Biochemist: The target is a terminase from a viral metagenome, possibly just one domain: MTYTKTFNPEKFAPIASVLEQLQALVPGEKLTISLKTKAEQTNLRWLVYDWLHHMGLKEVFRLRVEDLGLEIKRRIEPEFEINISSPIGKAHLDKLLKETITSSEPIEFLRSKKEAGKINAEEFGWLLGKYDKIMA

The starting design is an 82-residue minibinder: SEESEEERRRRKLRRLLRRLIRRLRRMAREQARRSGTPEAIRRAKNIDRQAAVLKRLIENGHNQEALDRLVKLFLDLIDASQ

The predicted pose of the binder on its target:
Amino acid sequence: MTYTKTFNPEKFAPIASVLEQLQALVPGEKLTISLKTKAEQTNLRWLVYDWLHHMGLKEVFRLRVEDLGLEIKRRIEPEFEINISSPIGKAHLDKLLKETITSSEPIEFLRSKKEAGKINAEEFGWLLGKYDKIMA
Amino acid sequence: SEESEEERRRRKLRRLLRRLIRRLRRMAREQARRSGTPEAIRRAKNIDRQAAVLKRLIENGHNQEALDRLVKLFLDLIDASQ
């Protein structure tokens, strides 16, 4: 079957099981697929990438090559990775991140700053997301 | 002997910094193992070199500089994994 500018679901039939599994992923979860040959890995990678493109899901999932396998991760919320509006600026965000890391109660420190109006919601989300990835 | 509040804060910070160095190295090694790319392997080797520098900074009492470098390295590593 040849593409004619429309989505052809039959192209993806051979990987239907993989597509079902990745669609069941909760944010932060991973699907790891082991394959027997490099040719199988390349083919799967292209089909998954192409399917994600057609479904508008390229920003929802991350693909990584691992030996003769493929790792597909469902990204944690996009707002942690989006450019943010930061009236206090990057220098102050970096300072607050360091203060959060060294705080005895990091989450309450961040909530206190937000409740006091010293950071906005986007800054709070950015700080919390980076803190979680550094400390987890 | 009795410890001042300042000395207690410095000791706590040094412990935190050493824990963060171990975590940074672990994250970098795991990322390199999972991806296997030359870029990820080079990044893990660079982090090992930086870990040695960070340990010397801590030993010489330069805790703030060590923290500054650690946070930058973590952010770079996180960005590369996205």
């Amino acid at each position: 079957m040849t593409y004619t500018k429309t989505f052809n679901p039959e192209k993806f039939a051979p990987i239907a099981s993989v597509l079902e599994q990745l669609q069941a992923l909760v944010p932060g979860e991973k699907l790891t697929i082991s394959l027997k040959t490099k040719a199988e890995q390349t083919n799967l990678r292209w089909l998954v990438y192409d399917w994600l493109h057609h479904m508008g899901l390229k920003e929802v999932f991350r693909l990584r090559v691992e030996d003769l396998g493929l790792e597909i991760k469902r990204r944690i919320e996009p707002e942690f990775e989006i450019n943010i509006s930061s009236p206090i600026g990057k220098a102050h965000l970096d300072k607050l991140l360091k203060e959060t890391i060294t705080s005895s109660e990091p989450i309450e420190f961040l909530r206190s700053k937000k409740e006091a109006g010293k950071i906005n919601a986007e800054e709070f989300g950015w700080l919390l997301g980076k803190y979680d990835k550094i400390m987890a | 002997s009795e410890e001042s509040e300042e000395e207690r804060r410095r000791r706590k910070l040094r412990r935190l910094l050493r824990r963060l160095i171990r975590r940074l190295r672990r994250m970098a090694r795991e990322q390199a193992r999972r991806s296997g790319t030359p870029e990820a392997i080079r990044r893990a080797k660079n982090i090992d070199r930086q870990a040695a520098v960070l340990k010397r900074l801590i030993e010489n009492g330069h805790n703030q500089e060590a923290l500054d470098r650690l946070v930058k390295l973590f952010l770079d590593l996180i960005d590369a994994s996205q």

Where do they meet?

Structural biologist: Mainly on the target's C-terminal helices. Binder helix 1 rests L16 against target I101 and T102, while its R23 hydrogen-bonds to the backbone of target K133, I134 and A136. Helix 3 brings hydrophobic side chains to target L97 and I134 and forms salt bridges with target K98 and K130. All structures and outcomes here are computed, not measured.

Biochemist: What does K55M do?

Structural biologist: It ties by the score, so the start remains the working design. Neither lysine nor methionine at this helix 2 position keeps contact with the target, although the pose shifts and binder V71 meets target K98.

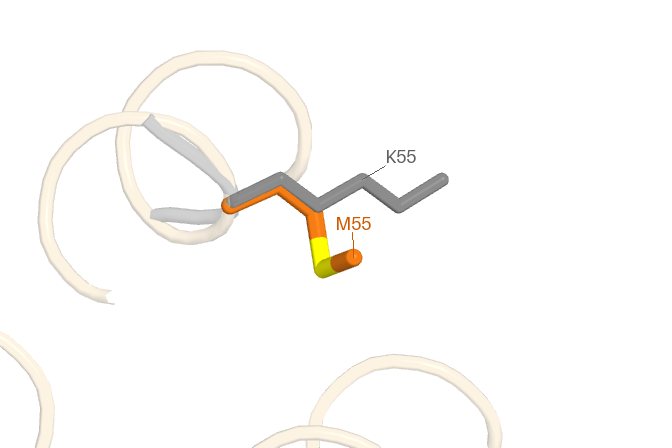
K55M, with the old side chain gray and the new orange; target residues, blue when shown, are too distant here. In every panel, a dashed line is a polar contact in that particular model; only those that persist from model to model count as bonds in the text.

Biochemist: And R23Q/L67Y/D68N?

Structural biologist: That candidate is inferior by the score, with no reliable pose. Binder L67 and D68 normally hold target K98 through packing and a salt bridge. A bulkier ring and a lost charge could disturb that, but their effects cannot be separated from R23Q.

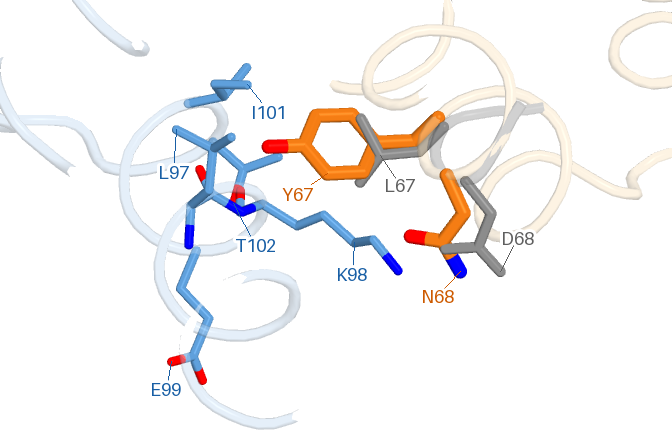
L67Y/D68N overlaid on the earlier pose, near target K98, I101 and T102.

Biochemist: What about R23Q/Q82D?

Structural biologist: Predicted affinity is about unchanged, and neither edit stays. Binder Q23 loses arginine's backbone hydrogen bonds, and the terminal D82 only grazes target K133. In the shifted pose, binder R19 bonds to the backbone of target M135, which may compensate.

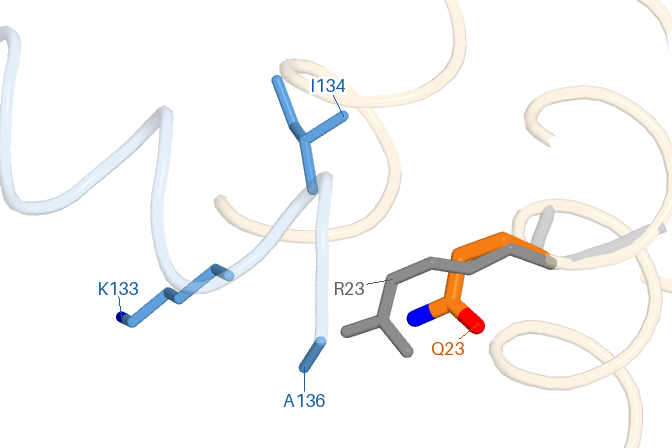
R23Q beside target K133, I134 and A136.

Biochemist: How does K12A/S35T/L75D fare?

Structural biologist: It is expected to reduce affinity, and its placement is uncertain. Binder K12 and S35 only brush the target beforehand, whereas L75 in helix 3 lies against target L97 and K130. I suspect the cost of burying aspartate, though that edit is not isolated.

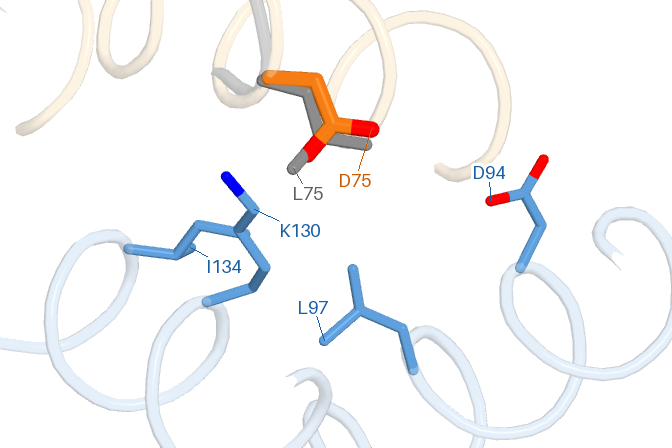
L75D overlaid on the earlier pose, among target D94, L97, K130 and I134.

Biochemist: And R69K?

Structural biologist: Superior by the score, it becomes the working design. This helix 3 position keeps its positive charge and has no lasting target contact either way. The pose shifts and binder V71 gains target K98, but that also happens with K55M, so the contacts leave the gain unexplained.

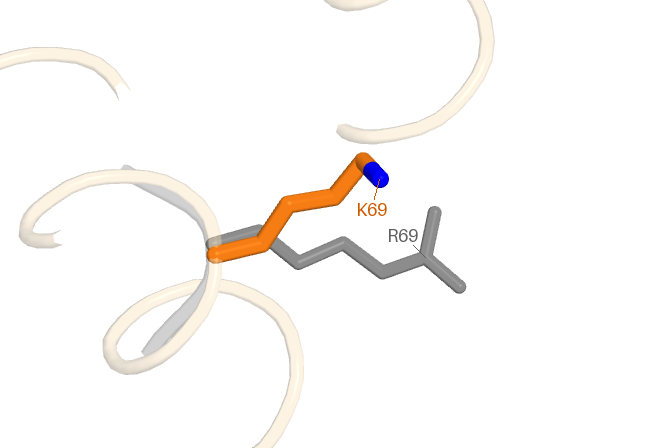
R69K, with no target residue close enough to draw.

Biochemist: What comes of R23E/F74Y?

Structural biologist: A large reduction in affinity is expected, and no dependable pose emerges. Glutamate cannot replace arginine as a hydrogen-bond donor to the backbone of target K133 and I134. Tyrosine also adds a polar hydroxyl to the binder ring that meets target I134. Either could contribute.

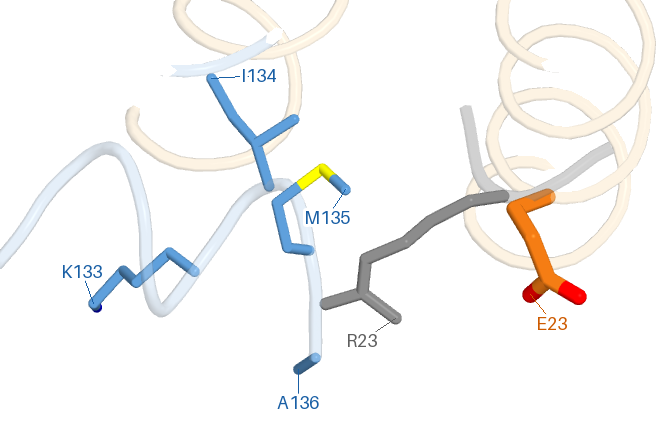
R23E beside target K133, I134, M135 and A136.

Biochemist: How about L75F/I78W?

Structural biologist: The pair is far inferior by the score and cannot be placed confidently. In the working design, L75 fits against target L97, W126 and K130, and binder I78 against target K133. This face of helix 3 may lack room for two larger aromatic side chains.

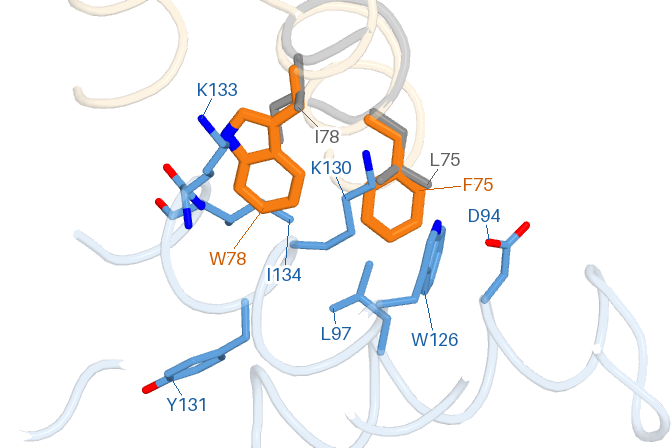
L75F/I78W overlaid on the earlier pose, near target L97, W126, K130 and K133.

Biochemist: And R23Y alone?

Structural biologist: It is expected to reduce affinity sharply, leaving the pose unresolved. Arginine's flexible chain reaches the backbone of target K133 and I134. Since neutral glutamine is tolerated alongside Q82D, tyrosine's rigid bulk seems a likelier cause than the lost charge alone.

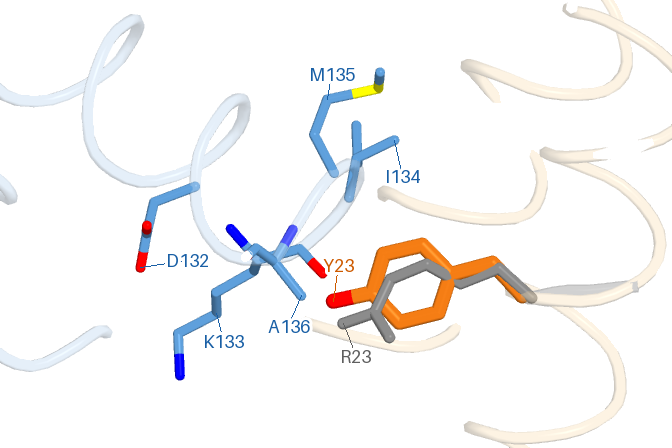
R23Y overlaid on the earlier pose, beside target D132 through A136.

Biochemist: What happens with K12R/R23K/E65Q?

Structural biologist: This candidate is superior by the score, and all three edits carry forward. The pose shifts, with binder K23 bonding to the backbone of target I134 and A136, where arginine reaches K133 and I134. Binder positions 12 and 65 have no steady partner before or after. Lysine may suit the target's chain end, but the credit belongs to the set.

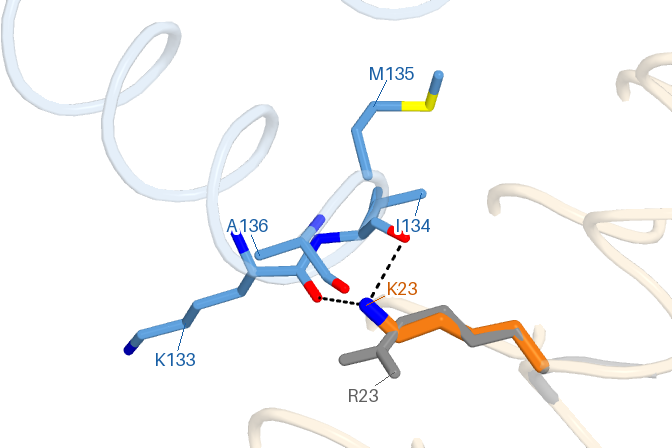
R23K beside target K133, I134, M135 and A136.

Biochemist: And P38I/F74L/Q82N?

Structural biologist: It is inferior by the score. Binder position 38 stays out of contact, L74 keeps the phenylalanine's partner, target I134, and N82 gains a backbone hydrogen bond to target K73. Binder K23 loses its bond to target I134, which might matter, as might the smaller side chain at 74.

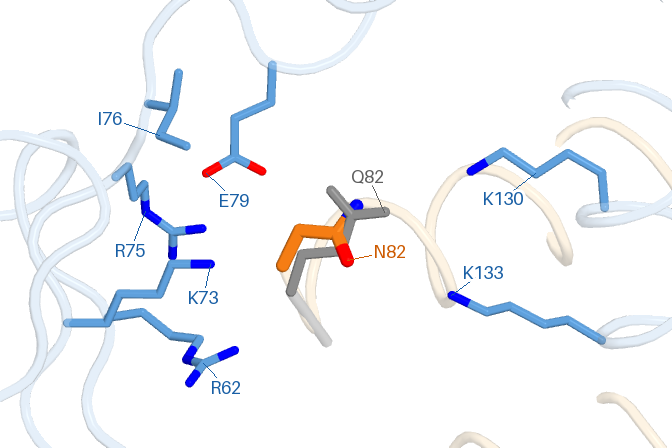
Q82N near target K73, K130 and K133.

Biochemist: What does L17F/N63L give?

Structural biologist: The pair is expected to enhance affinity and joins the working design. In helix 1, F17 reaches target T102, which leucine does not, while binder position 63 remains off the interface. Binder L13 and R12 also engage T102, and binder L16 trades it for target M135. Fuller enclosure of that threonine plausibly helps, though neither edit is isolated.

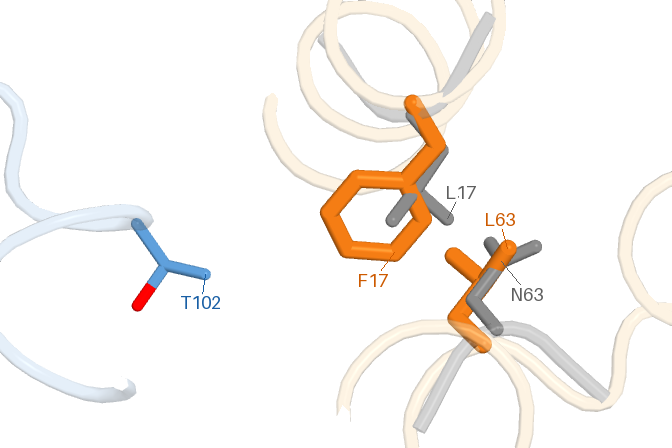
L17F/N63L with target T102.

Biochemist: And E5P/Q31H/L73Y?

Structural biologist: By the score it is superior, so these edits stay too. Binder positions 5 and 31 in helix 1 and 73 in helix 3 make no persistent target contact, old or new. Binder S81 gains a backbone hydrogen bond to target R64, but nothing directly links the edits to the improvement.

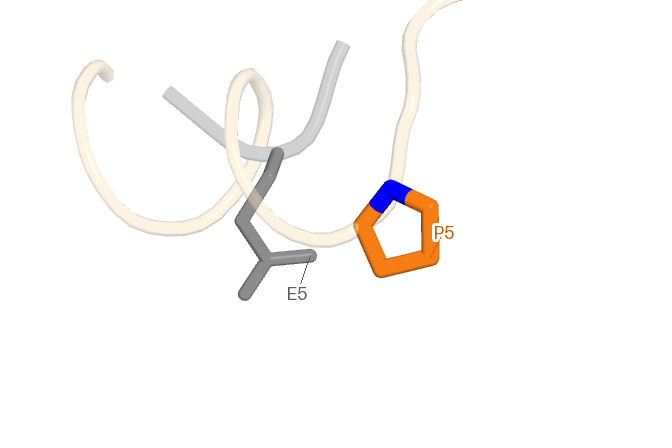
E5P, with no target residue in drawing range.

Biochemist: How does I21T/I47V compare?

Structural biologist: It is level by the score, and the working design stands. These positions in helices 1 and 2 do not engage the target in either form. Elsewhere, binder L20 picks up target I134 while binder E39 loses its packing against target Y49.

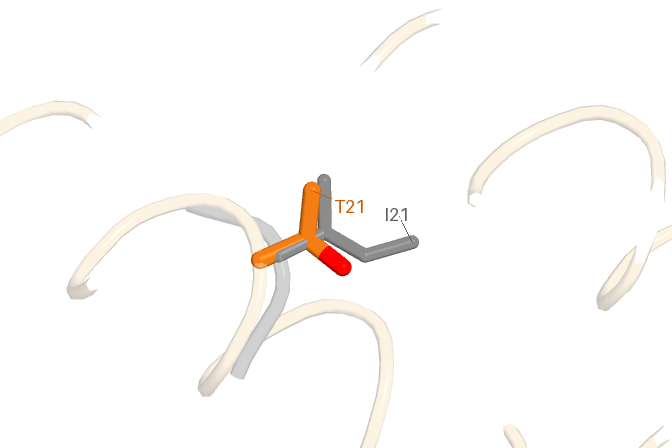
I21T, with no target residue nearby to show.

Biochemist: What about K23R?

Structural biologist: Expected affinity hardly moves, so lysine stays. Both residues bond to the backbone of target K133 and I134, and lysine also bonds to target A136. They look interchangeable here, which cautions against crediting R23K alone for the earlier gain.

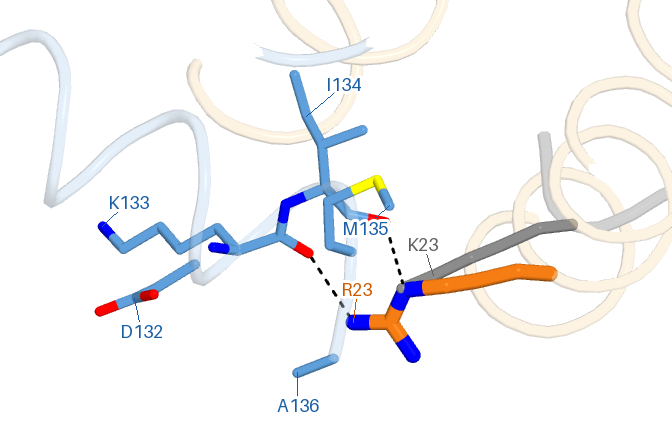
K23R beside target D132 through A136.

Biochemist: And L20F?

Structural biologist: That edit is expected to reduce affinity greatly. Leucine in helix 1 touches target M135, and phenylalanine adds target I101. However, binder L16 loses both those partners, and binder K23 loses its bond to target K133. The ring seems to gain its contact by displacing its neighbours.

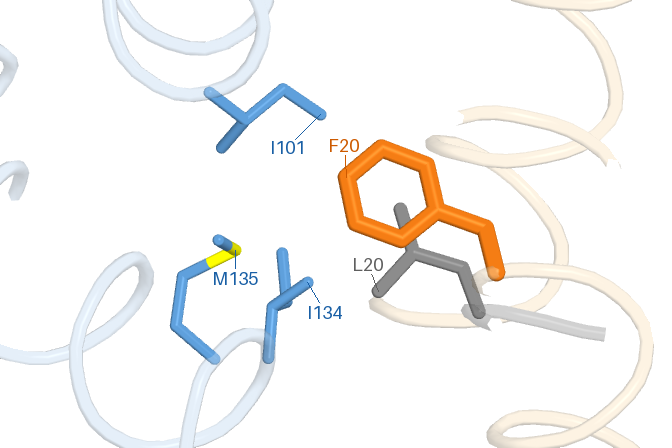
L20F among target I101, I134 and M135.

Biochemist: Where does L13V/R19M/L75I land?

Structural biologist: It is far inferior by the score. Binder V13 loses target T102, binder M19 loses a glancing contact with target M135, and binder I75 keeps target L97 but not K130. Binder R12's bond to target T102 also disappears. Valine and isoleucine branch near the backbone and may not reproduce leucine's fit, though no single edit can be blamed.

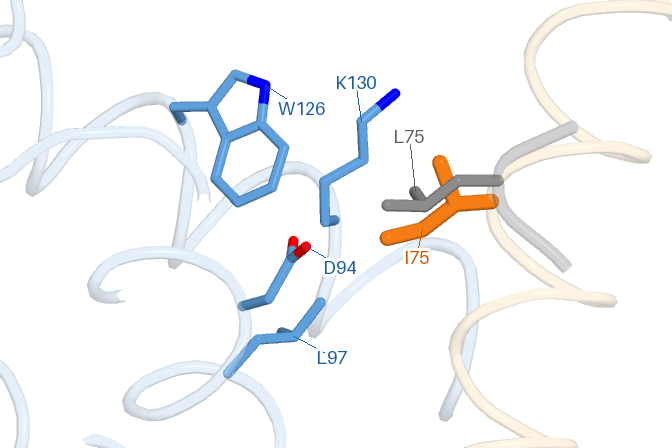
L75I among target D94, L97, W126 and K130.

Biochemist: And E3L/R15P?

Structural biologist: The score is essentially the same, and neither is kept. Both positions, in the binder's opening loop and helix 1, lack stable target contacts throughout. Proline often disrupts helices, yet seems tolerated here. Binder R9 gains a hydrogen bond to target T102 as binder L16 loses target I101.

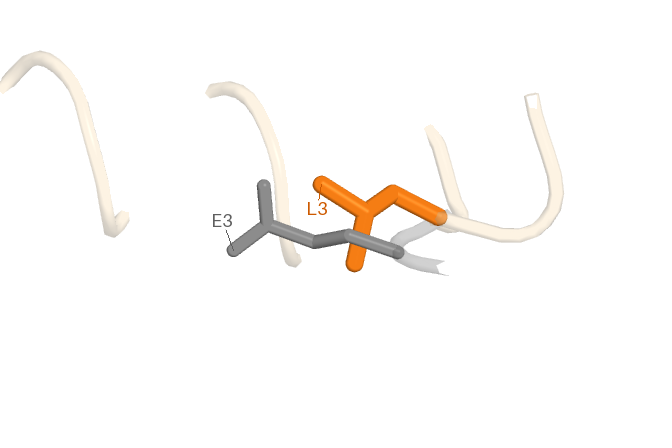
E3L, with no target residue near enough to appear.

Biochemist: What follows from L20T/G36V?

Structural biologist: Affinity is expected to be much reduced. The smaller, polar T20 loses leucine's contact with target M135, while the binder's loop position 36 only skims the target in either form. The pose shifts, and binder P38 and E39 lose their packing around target W46 and Y49. Lost hydrophobic contact or a less flexible turn could be responsible.

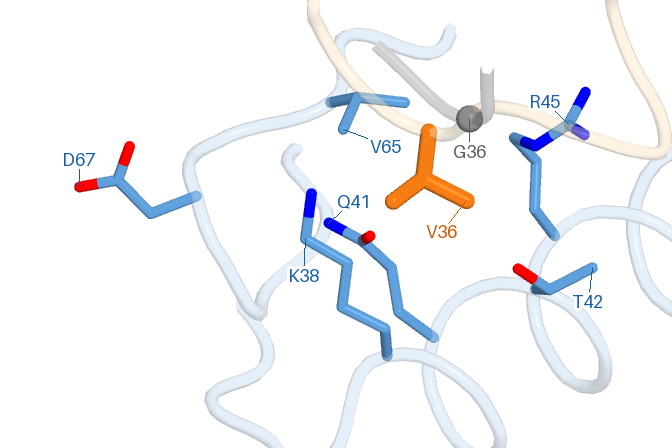
G36V near target R45 and V65.

Biochemist: And R33M/R34E/L75G?

Structural biologist: It is markedly inferior by the score, without a trustworthy pose. Binder R33 is peripheral beforehand, but R34 pairs backbones with target V65 and forms a salt bridge with target E66, which glutamate could repel. Glycine at binder position 75 removes the side chain facing target L97 and K130 and may loosen helix 3. These effects cannot be separated.

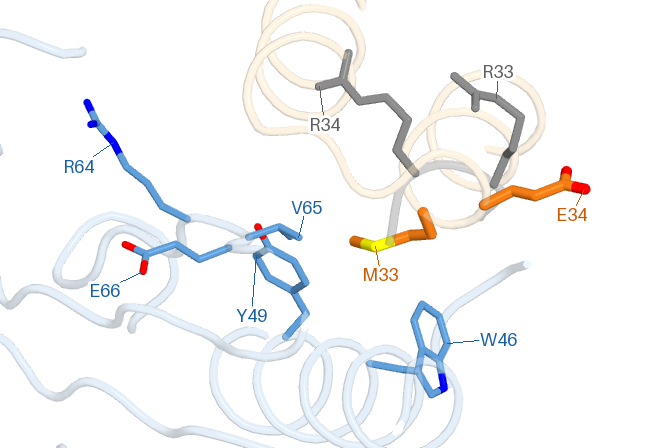
R33M/R34E near target R64, V65 and E66.

Biochemist: Which design is best overall?

Structural biologist: The one carrying E5P/K12R/L17F/R23K/Q31H/N63L/E65Q/R69K/L73Y. It is far superior to the start by the score, with a confidently predicted interface.

Its sequence is: SEESPEERRRRRLRRLFRRLIRKLRRMAREHARRSGTPEAIRRAKNIDRQAAVLKRLIENGHLQQALDKLVKYFLDLIDASQ

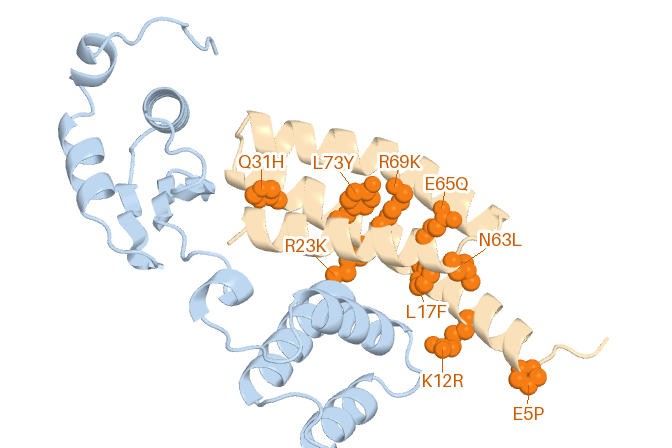
The final complex, with the target pale blue, the binder pale orange and side chains that differ from the start as orange spheres.

Biochemist: What does this target want from a binder?

Structural biologist: The predictions favor closely fitted hydrophobic side chains on two helices. Binder L13, L16, F17 and L20 cover target I101, T102 and M135, while binder L67, V71, F74, L75 and I78 line target L97, K98, K130, K133 and I134. Binder position 23 suits a flexible hydrogen-bond donor, lysine or arginine, facing the target's terminal backbone.

Around that core, binder D68, R34 and E39 pair with the opposite charges of target K98, E66 and K58, and binder P38 sits against target W46 and Y49, though their individual worth is untested.

The predictions also favor keeping leucine at binder positions 20 and 75. Phenylalanine at 20 and tyrosine at 23 are the clearest things to avoid, since each is far inferior by the score on its own. Glutamate at 23 or 34, threonine at 20 and every replacement tried at 75 also look unfavorable, but that evidence comes only from combined edits.